Researcher: The target is RfaB from Enterobacteriaceae, possibly just one domain of it: MRILMIIDGLPGGGAEKTVLTLSRGLIEMGHQVSLFSLRKVCDYAIPEGIDYQVVQDTCKKPWRKLTEIPRRAQLLDQAIERAERSGKFDVVFSHLHKTDRIVAHCRALERDKVWFCVHGMFLVFLSSPSQRTFALV

The starting design is a 74-residue minibinder: SEEIRAARAFYDNFERALDSGDPSAFGDEDSIRPLAVVFAAIMYAELNGLDVSEDEAINILRRADRVVERRRAQ

Predicted complex (target, then binder):
Amino acid sequence: MRILMIIDGLPGGGAEKTVLTLSRGLIEMGHQVSLFSLRKVCDYAIPEGIDYQVVQDTCKKPWRKLTEIPRRAQLLDQAIERAERSGKFDVVFSHLHKTDRIVAHCRALERDKVWFCVHGMFLVFLSSPSQRTFALV
Amino acid sequence: SEEIRAARAFYDNFERALDSGDPSAFGDEDSIRPLAVVFAAIMYAELNGLDVSEDEAINILRRADRVVERRRAQ
Repeated sequence: MRILMIIDGLPGGGAEKTVLTLSRGLIEMGHQVSLFSLRKVCDYAIPEGIDYQVVQDTCKKPWRKLTEIPRRAQLLDQAIERAERSGKFDVVFSHLHKTDRIVAHCRALERDKVWFCVHGMFLVFLSSPSQRTFALV
Repeated sequence: SEEIRAARAFYDNFERALDSGDPSAFGDEDSIRPLAVVFAAIMYAELNGLDVSEDEAINILRRADRVVERRRAQ
């Protein structure tokens, strides 16, 4: 499969390390893994074979925080469209709360291919309400 | 420590679901759901302080991937 991982950044946190470990595992299984980080911060060595890129916000205006979510979603949409010229992603994993907020505003992604990996809350956003058993997790 | 115990129980439940070999253990869903659920389980365990080794994480991920590949081959 062609798999997209999206995360806000890669500071030296446990969740960020877990995403990298799982991405490495998927590559070893024969999948193609792209990793889009929304910030330049990276305290880890990126495993070999990951298609790593940074989709950085360059807005310097005083009101940048007021429009951050839709602006970052638009930048992410452009990066996804460019990457999908060579083939569609089969599945997209969004990691951590801020990433999830940004990805929820994306228009380049089919909703049923996106999985939100929620934090502190026992919920996985699923494409079907009949899967509430996993949503309580 | 209640959070750690709950996280271990949650993680162990997904491991048992994978061991059953029953695809319906993850519901009537698209082919990628077992992979998404295992990602959520590992992330939930990590955020609640359960120390999951890299080998454990990759092993359960590999088992979920086999379920996904069987569903896609249908």

Where do they meet?

Modeller: The binder's second helix lies against target helix residues such as T18 and L22 and strand residues such as F93 and W115. Its third helix runs past the target's T21, M29 and H31. All structures and outcomes here are computed, with no experimental measurement behind them.

Researcher: Briefly, how does D30S in the binder change binding?

Modeller: It sharply erodes predicted binding. D30, in a binder loop, only grazes the target's D112 and W115, and the serine candidate has no reliable pose. Such faint contacts don't explain the loss; aspartate may help shape the loop.

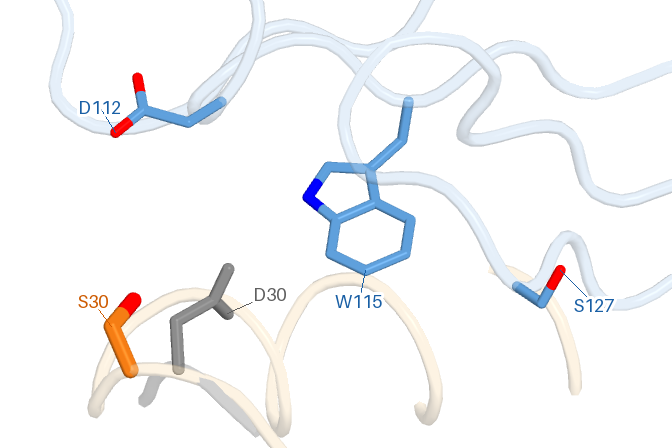
D30S near target D112, W115 and S127, with the old side chain gray, the new one orange and target residues blue. Here and below, any dashes link polar atoms that lie close in one sampled model; the text follows the consensus of the predictions, so the two can differ.

Researcher: After Y44S, does the binder bind more or less avidly?

Modeller: Much less avidly, the prediction suggests. Y44, on the second helix, rests against the target's F122, while the serine candidate cannot be placed with confidence. Losing the large ring may remove useful packing.

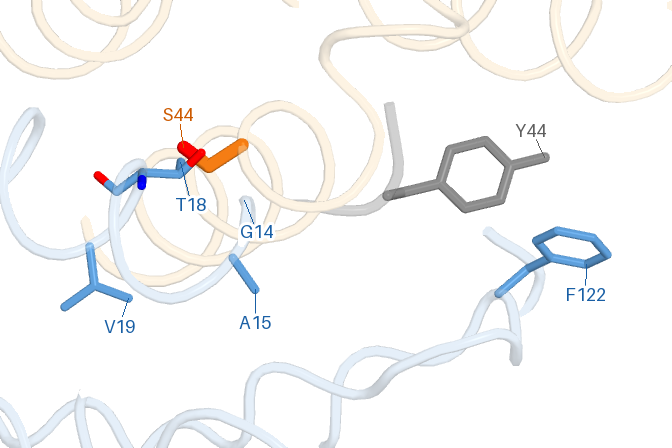
Y44S laid onto the parent's pose, with target G14, A15, T18, V19 and F122.

Researcher: Is E69R worth synthesizing if I want tighter binding?

Modeller: Probably not; predicted binding looks unchanged. On the third helix, E69 brushes the target's H31, whereas arginine hydrogen-bonds to the backbone of target M29. Binder Y44 gains contact with target G120, but binder F39 loses target L26. These may cancel out, and the parent sequence stays.

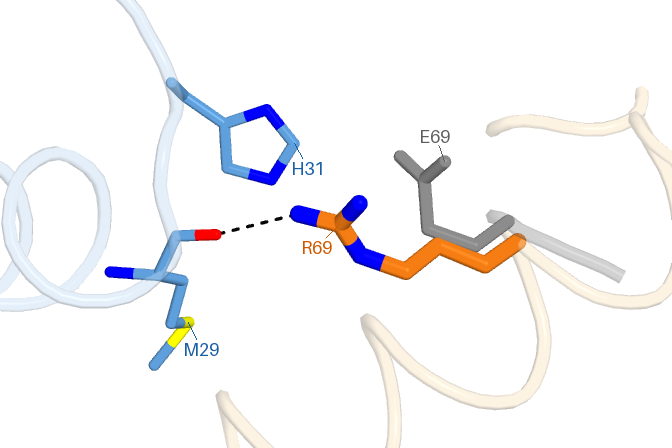
E69R with target M29 and H31.

Researcher: Is binding preserved with A36Y?

Modeller: No, it is predicted to fall steeply. A36, on the second helix, nestles against the target's F93 and W115. Tyrosine yields no dependable pose, probably because there is too little room beside those rings.

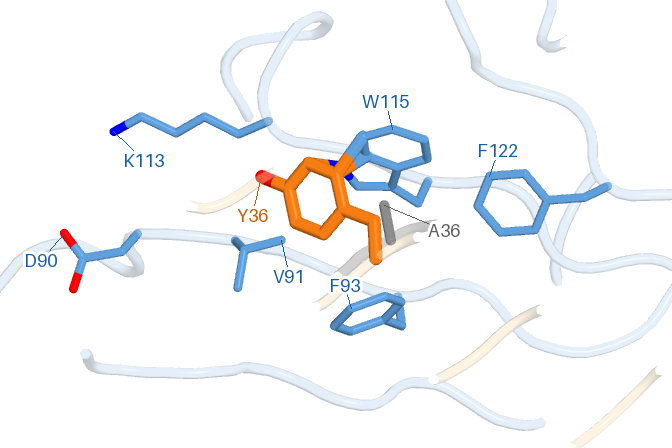
A36Y with target V91, F93, W115 and F122.

Researcher: What does E69D do to affinity?

Modeller: It greatly lowers predicted affinity. Glutamate's light touch on target H31 gives way to an unresolved pose. Since arginine is tolerated, charge alone is an unlikely cause; the shorter aspartate may suit the helix poorly.

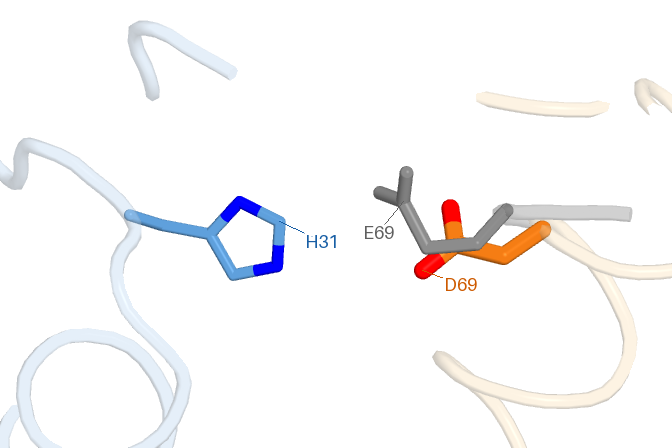
E69D laid onto the parent's pose, with target H31.

Researcher: Is F10N expected to enhance or reduce affinity?

Modeller: It is expected to enhance it greatly. F10, on the first helix, has no consistent target contact, while asparagine skims the target's M121 and L136. Binder F14 also gains target L136, and binder E46 gains target T18. Removing a bulky ring may let the neighbours settle closer. This candidate becomes the parent sequence.

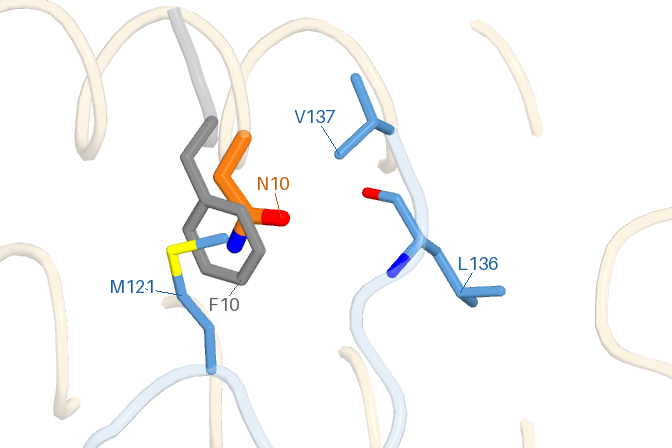
F10N with target M121, L136 and V137.

Researcher: How does E29M change binding?

Modeller: It badly erodes modelled binding. The binder's loop residue E29 has no lasting target contact, and methionine only grazes target S128 and S130. The binder shifts, and its E46, D65 and V68 lose target T18, H31 and M1, respectively. The loop may influence how the helices sit.

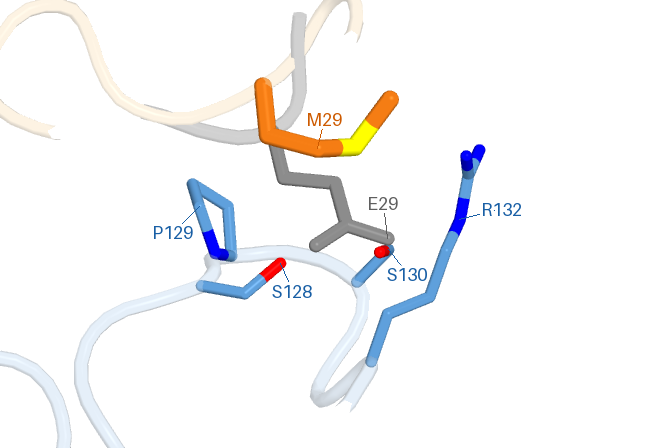
E29M with target S128, P129, S130 and R132.

Researcher: Does A40G make binding more or less avid?

Modeller: More avid, by prediction. On the second helix, alanine just reaches target M121, and glycine lightly meets G120 and F122. Binder F39 trades target F93 and C117 for F122, while binder V68 loses target M1. Glycine usually destabilizes helices, but here it may make room for the target's loop. A40G joins F10N in the parent sequence.

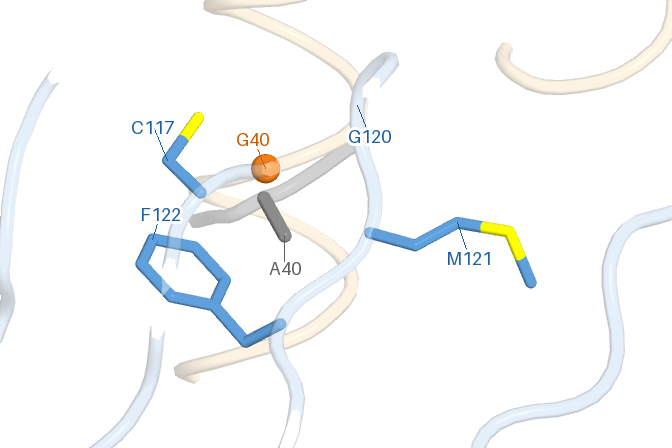
A40G with target C117, G120, M121 and F122.

Researcher: On this parent sequence, is Y44S worth making?

Modeller: No, it is predicted to bind far worse. Y44 now lies against target G120, and serine again leaves the pose undetermined. The tyrosine seems to matter even with a different partner.

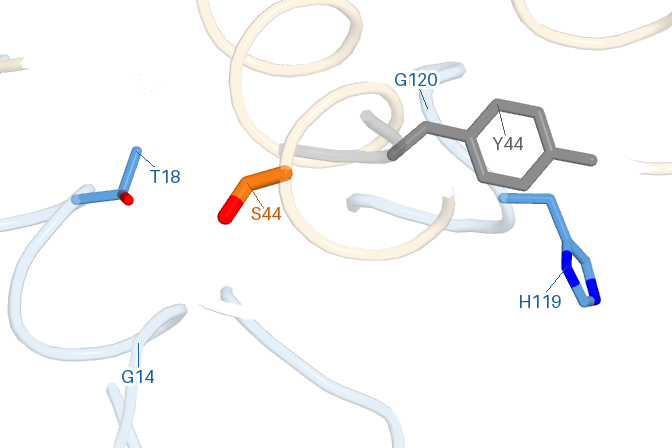
Y44S laid onto the parent's pose, with target G14, T18, H119 and G120.

Researcher: Does E29R preserve binding?

Modeller: No, predicted binding is reduced. Neither glutamate nor arginine holds a target contact from this loop, yet the binder moves and its F39 loses target F122. As methionine also fares poorly, the negative charge may be useful.

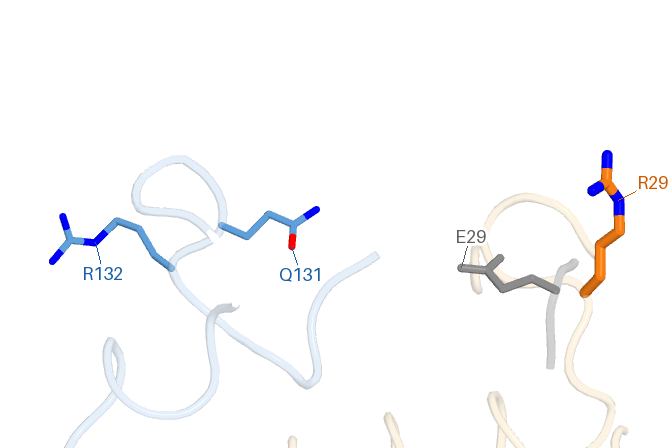
E29R with target Q131 and R132.

Researcher: What does R33H do to affinity?

Modeller: It lowers computed affinity. R33, early in the second helix, leans on target W115; histidine touches both W115 and F93. The pose changes, bringing binder L35 onto target F93 and binder F39 onto F93 and C117. However, F39 loses target F122, and binder I32 loses target M1 and V91. The new packing apparently fails to compensate.

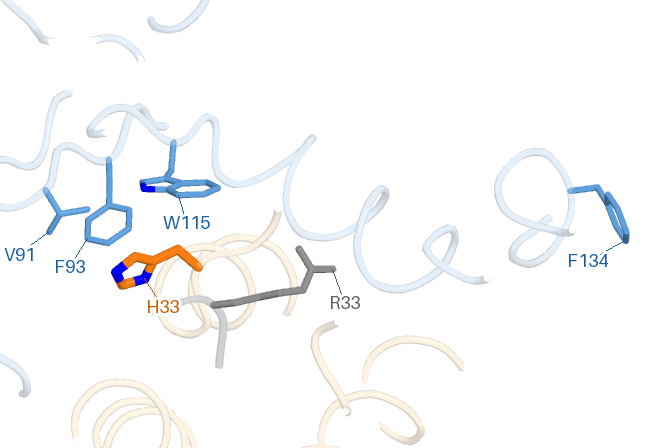
R33H with target V91, F93, W115 and F134.

Researcher: Should V37A be affinity-enhancing or affinity-reducing?

Modeller: It is expected to be reducing. V37, on the second helix, has no persistent target contact in this parent sequence, and alanine skims target F122. The binder repositions: its V38, F39 and L61 gain target L22, F93 and G25, while its L35, M43 and E46 lose target L26, V19 and G14. Valine may help seat the helix indirectly.

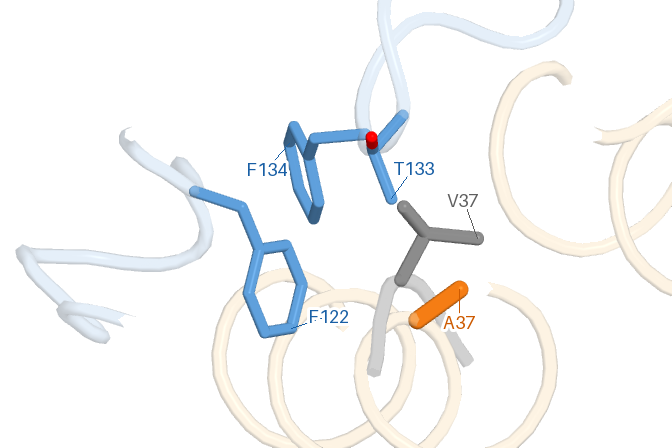
V37A with target F122, T133 and F134.

Researcher: How does F39Y change binding, in short?

Modeller: It boosts predicted binding. F39, midway along the second helix, sits against the target's M5, L22, H95 and F122. In an adjusted pose, tyrosine keeps M5, L22 and H95, exchanges F122 for F93 and C117, and hydrogen-bonds to H95. Binder M43 also reaches H95, and binder E46 hydrogen-bonds to target T18. The hydroxyl plausibly suits a greasy pocket containing a polar histidine. F39Y is carried into the parent sequence.

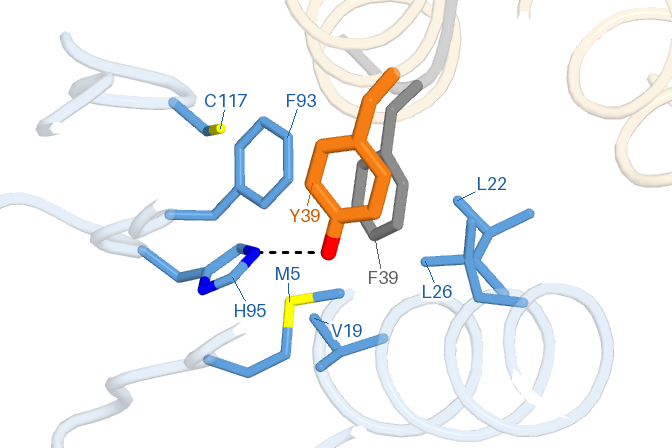
F39Y with target M5, L22, F93, H95 and C117.

Researcher: With Y39 present, does Y44S bind more or less avidly?

Modeller: Far less avidly, according to the prediction. Y44 now only brushes target G120, yet serine still gives no credible pose. Direct contact cannot account for that, so the ring may also support the binder's own fold.

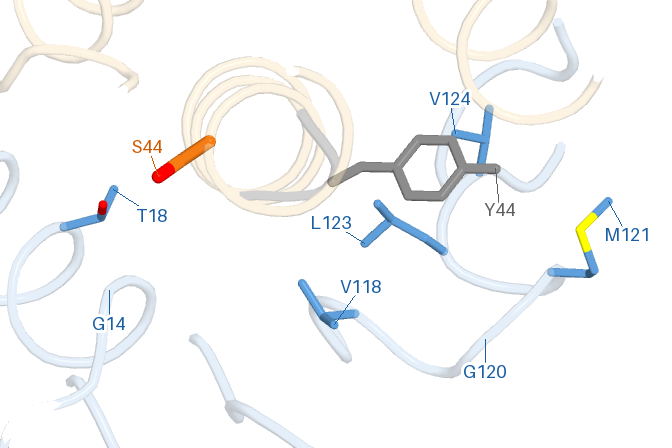
Y44S laid onto the parent's pose, with target V118, G120, M121 and L123.

Researcher: Is L47A worth synthesizing for tighter binding?

Modeller: Probably not; modelled binding is about the same. L47, late in the second helix, contacts target L96 and V118. Alanine meets H119 instead as the binder shifts, and binder M43 loses target H95. This spot seems to accommodate either size. The parent sequence keeps leucine.

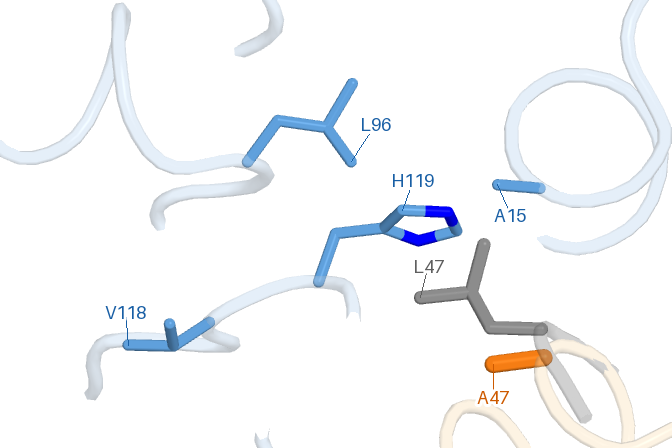
L47A with target A15, L96, V118 and H119.

Researcher: Is binding preserved with N10W?

Modeller: No, it is predicted to weaken. N10 now rests on target V137, whereas tryptophan finds no stable contact. Like the original phenylalanine, a large aromatic seems to fit less well than asparagine.

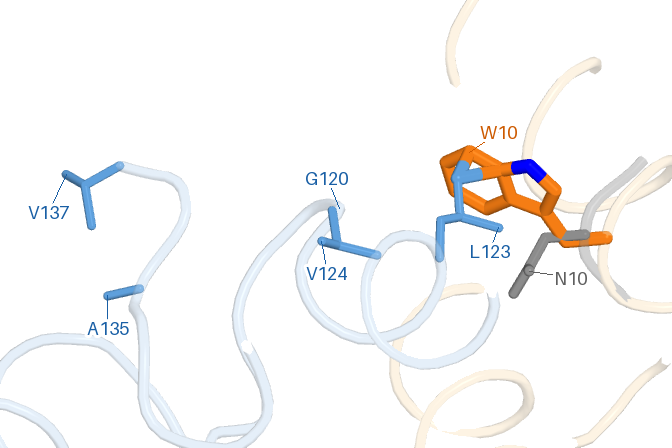
N10W with target L123, V124, A135 and V137.

Researcher: What does E29R do to affinity on the current parent sequence?

Modeller: It again lowers predicted affinity. Glutamate grazes target S128, and arginine makes no regular contact. That small difference explains little, though the result fits a preference for an acidic residue in this loop.

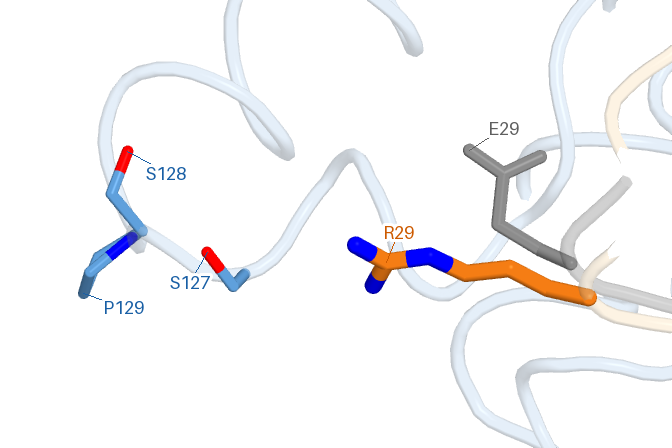
E29R with target S127, S128 and P129.

Researcher: Is I42D expected to enhance or reduce affinity?

Modeller: It is expected to reduce it severely. I42, on the second helix, presses against target L22, and aspartate leaves no trustworthy pose. Burying a charge against leucine is probably costly.

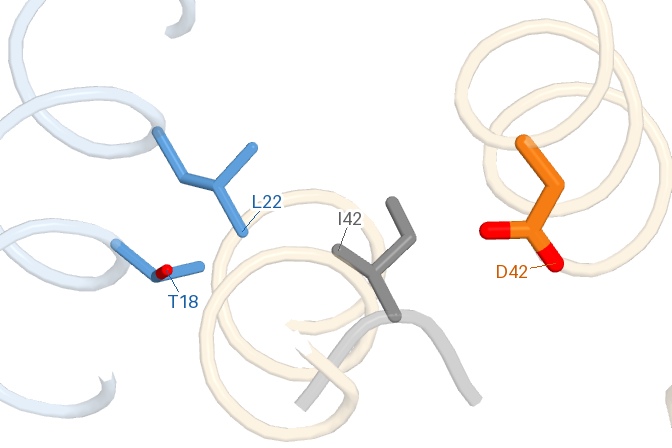
I42D laid onto the parent's pose, with target T18 and L22.

Researcher: Which design comes out best overall?

Modeller: The one with the replacements F10N, A40G and F39Y. It is predicted to bind far better than the starting design, with a confidently modelled interface.

Its sequence is: SEEIRAARANYDNFERALDSGDPSAFGDEDSIRPLAVVYGAIMYAELNGLDVSEDEAINILRRADRVVERRRAQ

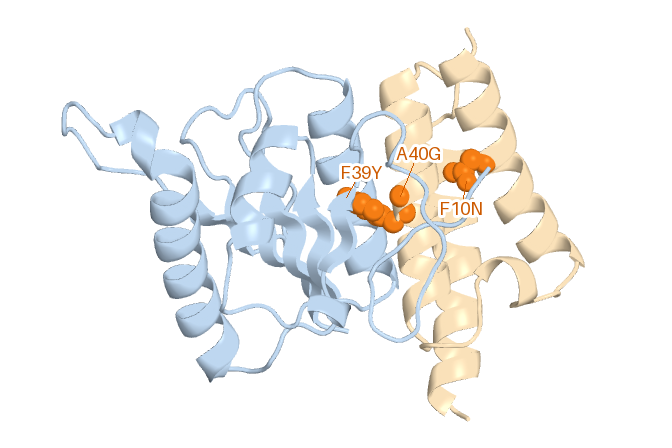
The final complex, with the target pale blue, the binder pale orange and side chains that differ from the start as orange spheres.

Researcher: So what does this target want from a binder?

Modeller: The predictions favor a largely hydrophobic second helix. Binder Y39 fills the pocket of target M5, L22, F93 and C117 while hydrogen-bonding to H95, and binder I42 covers target L22. Small residues suit binder position 36, against target F93 and W115, and position 40, where glycine beats alanine. R33, V37 and Y44 are best kept, while position 47 accepts leucine or alanine. Outside that helix, the predictions favor asparagine at 10 and the original acidic E29 and D30.

Other modelled contacts are not probed by any replacement. Binder I32, L35, M43 and L61 add hydrophobic packing, and binder E46, E54 and D65 hydrogen-bond to target T18, T21 and H31, with E54 also forming a salt bridge to target K17.

The predictions argue against large aromatics at binder positions 10 and 36, aspartate at 42 or 69, serine at 30 or 44, and methionine or arginine at 29. They also caution against treating a residue as dispensable just because it makes little contact with the target.